The target is a YceI family protein from Maribellus.

Target sequence: MKKVNFKYLIFSILLLSVQAISTASTPFYLDKTTSKITILGTSSVHDWEIKVSDFNCDAAIQLGENKQASVSDVHVVCEVKNIESDNRIMTNKTYKALDGDKHPQIQFKASETTTVSPGSEASIKGKLTIAGQTREISLPFTLVAENGQMVKIAGKVPLKMSDFKIEPPTAMMGALKTGDAIEIAYEIILKTK

Starting binder sequence: SPDEGDPSPEGARRRAARRRRQAATRKKARARLRRLKANPKSDADLEEIEDIMFHLGLKPGES

A model of the two together, with the target as the first chain:
């Protein structure tokens, strides 16, 4: 008596199909109008905020069946000249402190692939280069995929200016100091074409 | 901050001392800002005005 278990044959074919789909990555492109990077810091008497007025962000994102995402090939580039305060002197001091003439770009390049599930925070390791100094950091983030064609990525990462040999700006003969610790807040919208 | 996380009387005293130091620094910075705005004598004075305004959290045109 021959019994053909057709269910196992169908499952085998479906497993092969799912594996092929799950290995595909789609390039996602930055929506500059809705995306923002903000630098948050302190001073002797007040908290301050500086905006990154323009930047590029590329990533390869693989969206899974359970809304889990695989994130790889992350590359963020910012021109130092696009780090702008409402205070023009602080914009110029920031440019000088970051050695903008010699090192006109800030870059983050991911060194790994990571996965993120809905409702969870993930992180991605990479190398951050500022003012000619390169440090490995982990970027924490959440990711929400909408309609399969757009992802929203959000997070905050603490940094210290001294870790990159950057001198925090001062005023009044050092009586007013910016704090060494800063926080980079990002809200990134990426879309397929 | 470490001071914010300590609920003891010692932590409360440290937070109060920090607030007093910040208030004194703010008062000195505002006084210097007023003097510089009244009679700026150089480009360095104009630069210092903007530096102090940044540290005080003042936007252009605020006082």
């Amino acid at each position: 008596m021959k019994k053909v278990n057709f269910k196992y044959l169908i499952f085998s074919i479906l497993l092969l199909s799912v594996q092929a789909i799950s290995t595909a990555s789609t390039p996602f492109y930055l929506d500059k109008t809705t995306s923002k990077i903000t630098i948050l810091g302190t001073s002797s008497v007040h908290d301050w905020e500086i905006k990154v007025s323009d930047f590029n962000c590329d990533a390869a994102i693989q969206l899974g069946e359970n809304k889990q995402a695989s994130v790889s090939d992350v590359h963020v580039v910012c021109e130092v000249k696009n780090i702008e305060s409402d205070n023009r002197i602080m914009t110029n001091k920031t440019y000088k402190a970051l050695d903008g003439d010699k090192h006109p770009q800030i870059q983050f390049k991911a060194s790994e692939t990571t996965t993120v599930s809905p409702g969870s925070e993930a992180s991605i390791k990479g190398k951050l280069t500022i003012a000619g100094q390169t440090r490995e950091i982990s970027l924490p983030f959440t990711l929400v995929a909408e309609n399969g064609q757009m992802v929203k990525i959000a997070g905050k990462v603490p940094l210290k200016m001294s870790d990159f040999k950057i001198e925090p700006p001062t005023a009044m003969m050092g009586a007013l100091k910016t704090g060494d610790a800063i926080e980079i807040a990002y809200e990134i919208i990426l879309k397929t074409k | 901050s470490p001071d914010e996380g300590d609920p003891s009387p010692e932590g409360a005293r440290r937070r109060a001392a920090r607030r007093r130091r910040q208030a004194a620094t703010r008062k000195k910075a505002r006084a210097r800002l007023r003097r510089l705005k009244a009679n700026p004598k150089s480009d360095a004075d104009l630069e210092e005005i903007e530096d102090i305004m940044f540290h005080l959290g003042l936007k252009p045109g605020e006082s």

All structures and binding changes described here are computed, not measured in the laboratory.

## Candidate 1

With Q22R and H55F, the binder is predicted to bind more tightly than the starting design, which has no reliable pose. Arg22, on the binder's first helix, forms a salt bridge with target Asp47, hydrogen-bonds to the Ser43 backbone and rests against Val45. Phe55, on the second helix, settles among target residues including Met90, Ala171 and Leu176, a largely nonpolar patch suited to a phenyl ring. Either edit could be responsible, and this candidate becomes the template.

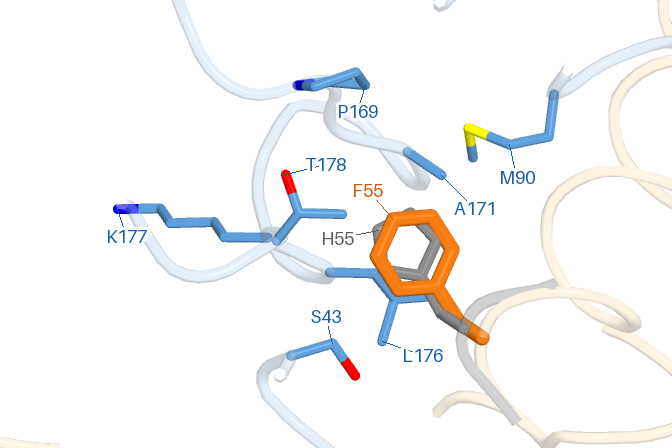
H55F near target Met90, Ala171 and Leu176, with the old side chain gray, the new one orange and target residues blue. In every panel, a dashed line is a polar contact in that particular model; the text goes by what most predictions agree on, which may be fewer bonds.

## Candidate 2

E48M, F54H and L56W are predicted to weaken binding greatly, leaving no dependable pose. In the template, Phe54 lies against target Trp48, Asn87 and Met90, whereas Glu48 and Leu56 only graze the target. A smaller, more polar histidine may fill Phe54's place poorly, though the bulky tryptophan could also interfere.

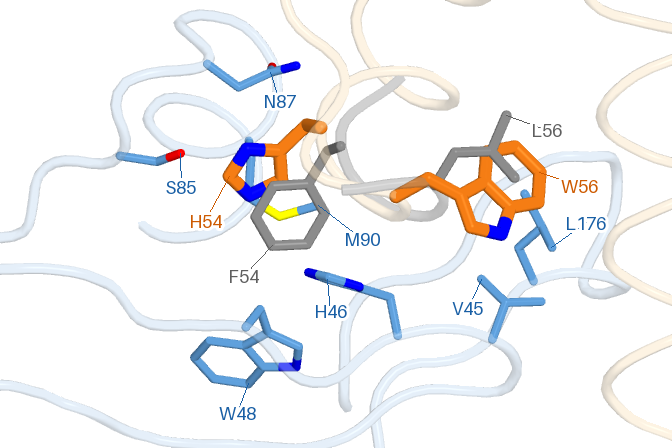
F54H and L56W, overlaid on the template's pose, near target His46, Trp48 and Met90.

## Candidate 3

The combination E50L, F55M and L56N leaves predicted binding about the same, so the template stays. Leu50 keeps contact with target Ile89 but gives up Glu50's bonds to Asn87 and Arg88. Met55 still reaches target Leu176, Lys177 and Thr178, suggesting that a long, flexible hydrophobic side chain can stand in for the ring. Asn56 remains peripheral.

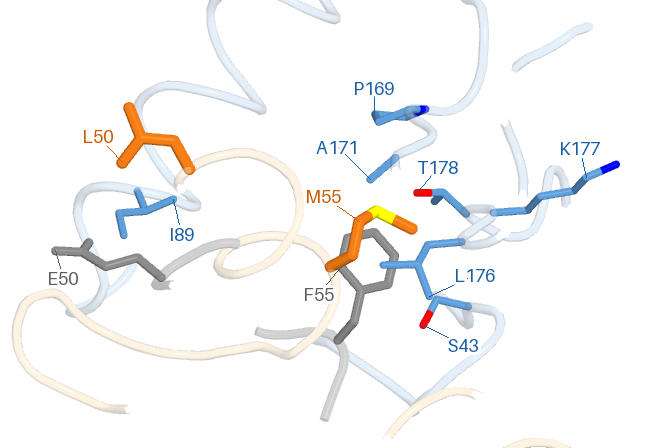
F55M and E50L with target Ile89, Leu176 and Thr178.

## Candidate 4

A29F, E47Y and F54S make a candidate that is far inferior by the score, and its placement is uncertain. Serine probably cannot replace Phe54's packing against target Met90. The new rings at binder positions 29 and 47 might also crowd target Leu176 and Ile89, which the original residues touch.

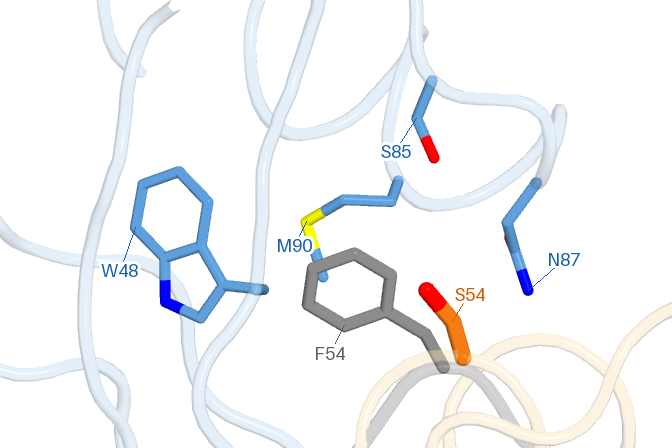
F54S, overlaid on the template's pose, near target Trp48, Asn87 and Met90.

## Candidate 5

Together, I52E, L56W and P60N are predicted to be harmful, and no reliable pose emerges. The template's Ile52 sits against target Met172, a nonpolar neighbor that offers a carboxylate little. Leu56 and Pro60 make only glancing contacts, but their replacements may contribute too.

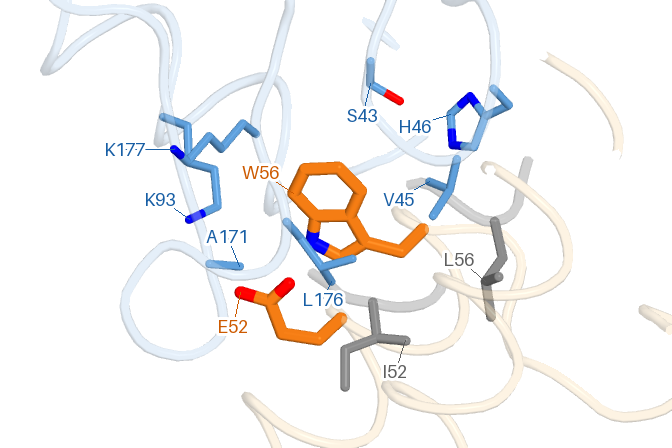
L56W and I52E near target Val45, His46, Ala171 and Leu176.

## Candidate 6

Carrying E50F, I52V and F54K, the binder is predicted to bind much worse and has no settled position on the target. The edits remove Glu50's salt bridge to target Arg88, shorten the side chain facing Met172 and put a charge beside Met90. Since Candidate 3 tolerates losing that salt bridge, the loss of Phe54 is a likelier cause.

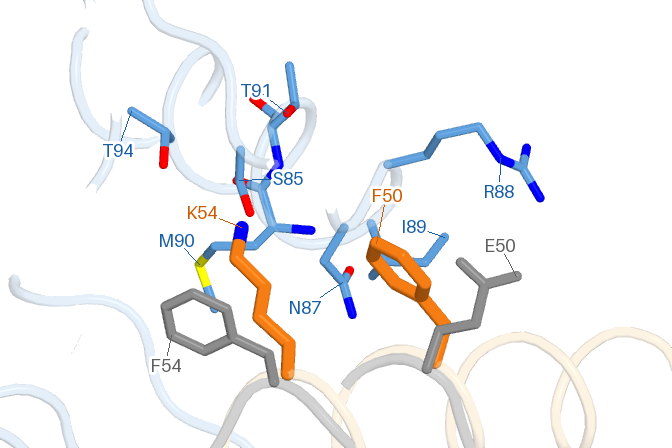
E50F and F54K, overlaid on the template's pose, near target Arg88, Ile89 and Met90.

## Candidate 7

R22Q, E50I and G57I produce essentially no change in predicted binding and are not kept. The pose shifts: Gln22 retains the hydrogen bond to the target's Ser43 backbone and forms another to Asp47, which also gains a salt bridge from binder Arg18. Ile50 makes little contact, while Ile57 meets target Asn87 and Ile89. These new interactions may offset the lost salt bridges of Arg22 and Glu50.

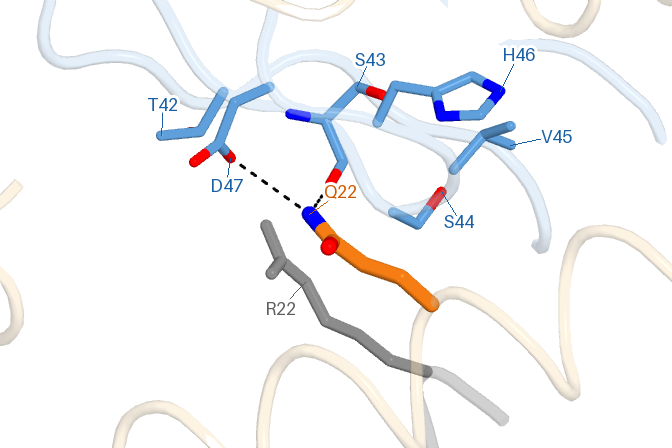
R22Q with target Ser43, Val45 and Asp47.

## Candidate 8

S8T, E47Q and K59R are predicted to strengthen binding greatly, and this candidate becomes the template. Arg59, in the loop after the binder's second helix, lies against target Asn87, whereas the lysine had no stable partner. Thr8 makes no lasting contact, and Gln47 loses the glutamate's contact with target Ile89. Binder Met53 now meets Ile89, and Arg22 and Phe54 gain target His46 and Lys93, respectively. The benefit may come from this resettling and cannot be assigned to one edit.

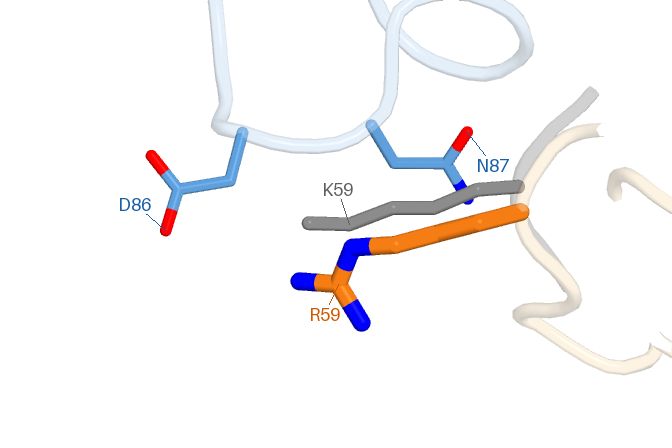
K59R near target Asp86 and Asn87, with the old binder overlaid on the new pose.

## Candidate 9

With F54L and F55L, the binder is predicted to bind more weakly. Leu54 keeps the ring's target neighbors, Met90, Lys93 and Pro169. Leu55 gains a backbone hydrogen bond to target His46 but no longer reaches Ser43, Pro169 or Lys177. Hydrophobicity alone seems insufficient for this pair, and the leucines may lack the necessary reach or shape.

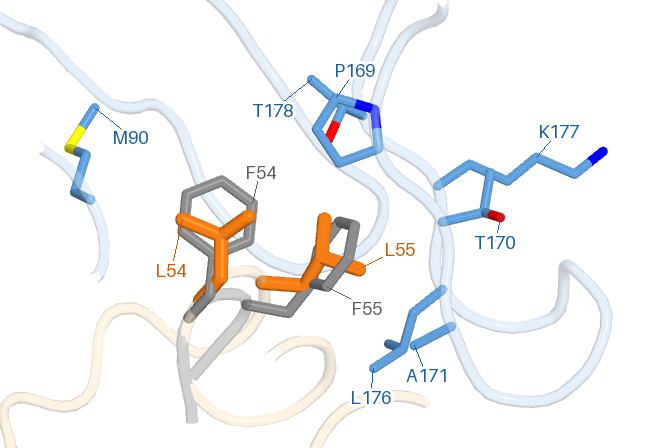
F55L and F54L with target Met90, Pro169 and Leu176.

## Candidate 10

The edits E4A and R22M are predicted to weaken binding. Binder position 4 has no persistent target contact in either form. Met22 still lies against target Val45 and His46 but loses the Ser43 hydrogen bond and the Asp47 salt bridge. That polar loss is the likely cause, even though binder Arg18 now pairs with Asp47.

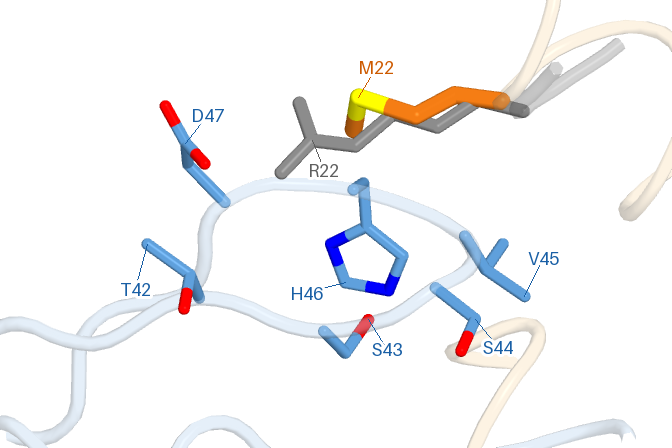
R22M with target Ser43, Val45, His46 and Asp47.

## Candidate 11

R22G and A29V together are predicted to be very harmful. Gly22 only brushes target Ser44 and Val45, so both the arginine's polar bonds and its packing disappear. Val29 keeps target Leu176 and adds Met172, which apparently does not compensate. Glycine may also destabilize the binder's first helix.

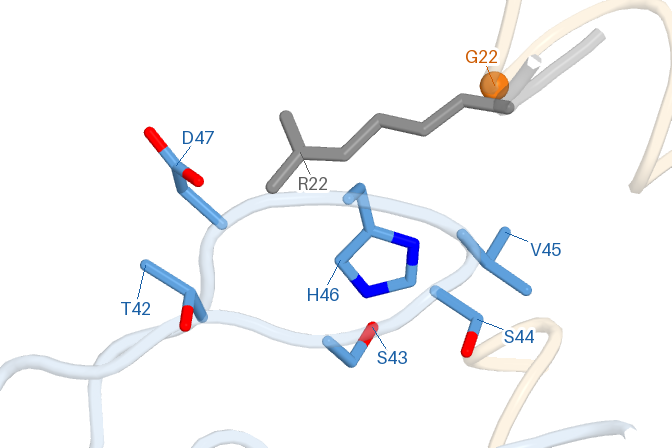
R22G with target Ser43, Ser44, Val45 and Asp47.

## Candidate 12

As a set, R26Q, E48N and F54Y are predicted to be harmless but bring no clear gain, so the template is retained. Gln26 stays against target Val45 without the arginine's hydrogen bond to its backbone, and Asn48 makes no lasting contact. Tyr54 loses target Pro169 but keeps Met90 and Lys93, consistent with a six-membered aromatic ring suiting this site.

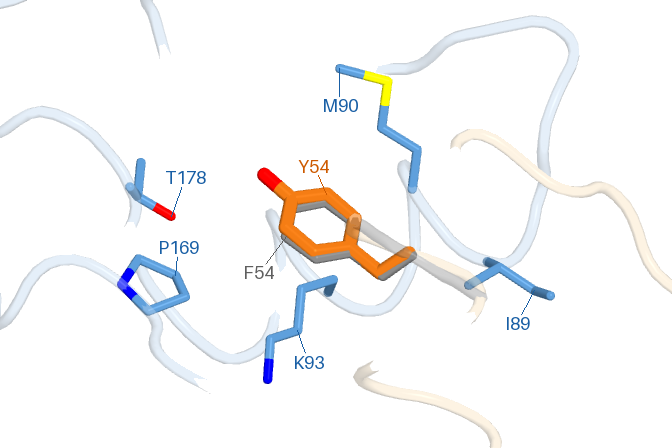
F54Y with target Met90, Lys93 and Pro169.

## Candidate 13

After K28Y, E50H and L56P, the binder is predicted to bind far more weakly, with no trustworthy pose. All three original residues only skim the target, so lost contacts do not explain the result. Proline may distort the end of the second helix, next to binder Phe54 and Phe55.

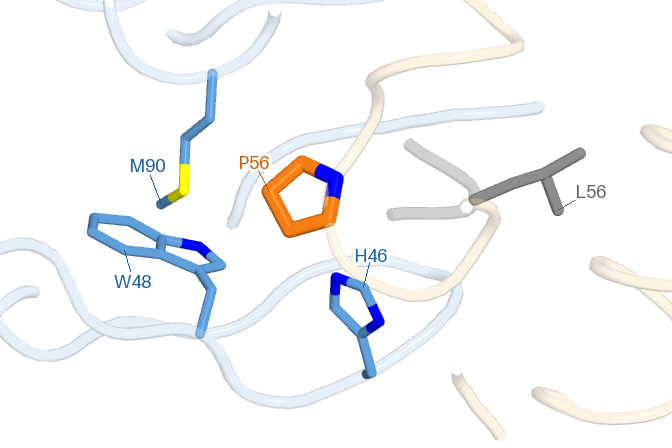
L56P, overlaid on the template's pose, near target His46, Trp48 and Met90.

## Candidate 14

R22L with D51A is much inferior by the score. Leu22 contacts only target Ser44, giving up Arg22's hydrogen bond and its salt bridge to Asp47. Ala51 cannot reproduce Asp51's salt bridge to target Lys93. Losing a charge pair on each helix plausibly loosens the whole interface, and binder Met53, Phe54 and Phe55 each shed a contact as well.

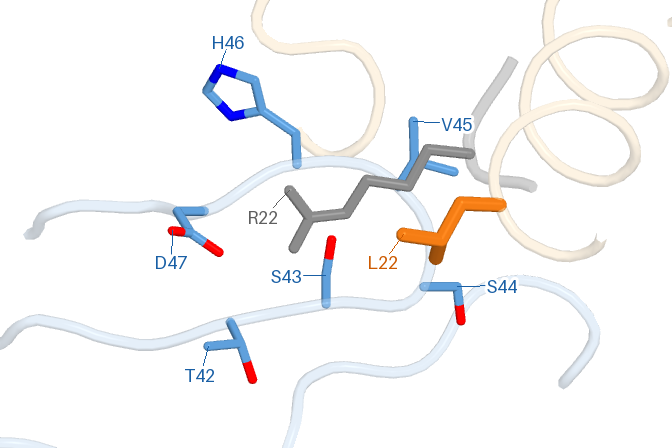
R22L with target Ser43, Ser44 and Asp47.

## Candidate 15

The variant with E48A, D51E and F54H is predicted to bind far worse and lacks a reliable pose. Glu48 only grazes target Met172 in the template. Glu51 preserves the charge that pairs with target Lys93, although its extra length may fit poorly. Histidine at binder position 54 again accompanies a large loss, as in Candidate 2, which points toward the missing phenyl ring without isolating it.

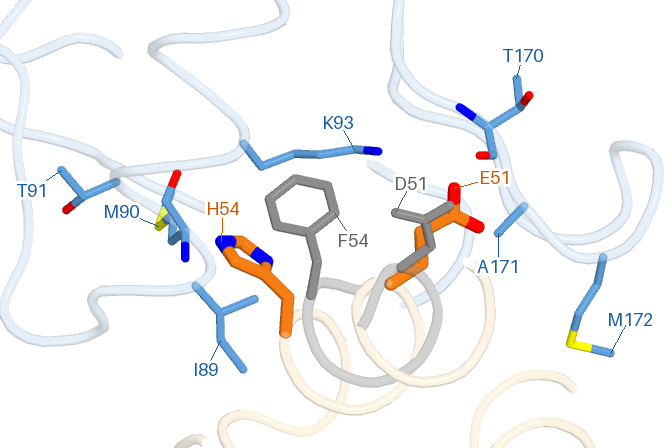
D51E and F54H, overlaid on the template's pose, near target Met90, Lys93 and Ala171.

## Candidate 16

E48Q, I52A and L58V are predicted to weaken binding sharply. Ala52 scarcely reaches target Met172 and Leu176, against which the isoleucine packs, and Val58 loses Leu58's backbone hydrogen bond to target Asn87. Gln48 has no stable partner. Reduced hydrophobic packing and a shifted binder loop could both contribute.

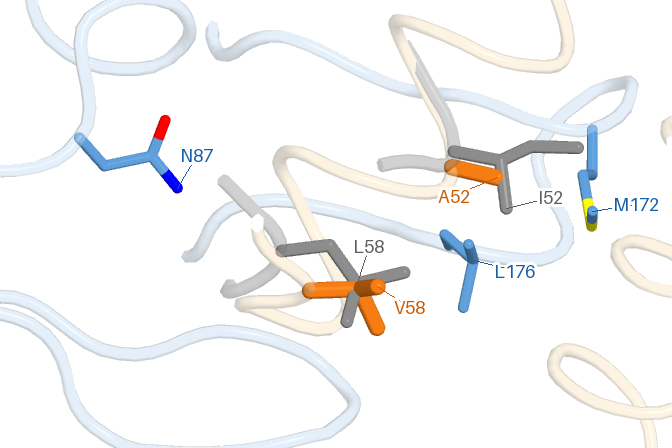
I52A and L58V with target Asn87, Met172 and Leu176.

## Final design and target preferences

Candidate 8 is the best design overall, carrying Q22R, H55F, S8T, E47Q and K59R. It has a confidently modelled interface and is predicted to bind much more tightly than the starting design.

Final binder sequence: SPDEGDPTPEGARRRAARRRRRAATRKKARARLRRLKANPKSDADLQEIEDIMFFLGLRPGES

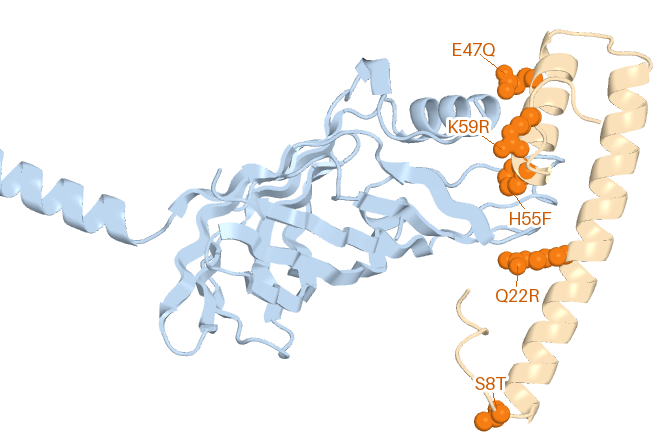
The final complex, with the target pale blue, the binder pale orange and side chains that differ from the start as orange spheres.

Because every candidate combines edits, preferences at single positions are inferences. The predictions favor a hydrophobic face on the binder's second helix: phenylalanine or tyrosine at 54 against target Met90 and Lys93, phenylalanine at 55 against the loop spanning Pro169 to Thr178, and isoleucine at 52 against Met172 and Leu176. Methionine at 55 appears tolerable in the earlier template.

Around this core, they favor a long hydrogen-bond donor at binder position 22 facing target Ser43 and Asp47, with arginine retained and glutamine tolerated in a shifted pose. They also favor Asp51 opposite target Lys93, and Leu58 and Arg59 beside target Asn87.

The predictions argue against glycine or nonpolar residues at binder position 22, a smaller or charged residue at 52, histidine, serine or lysine at 54, and leucines at both 54 and 55. Position 56 accepts asparagine, but tryptophan and proline there appear only in designs predicted to bind worse.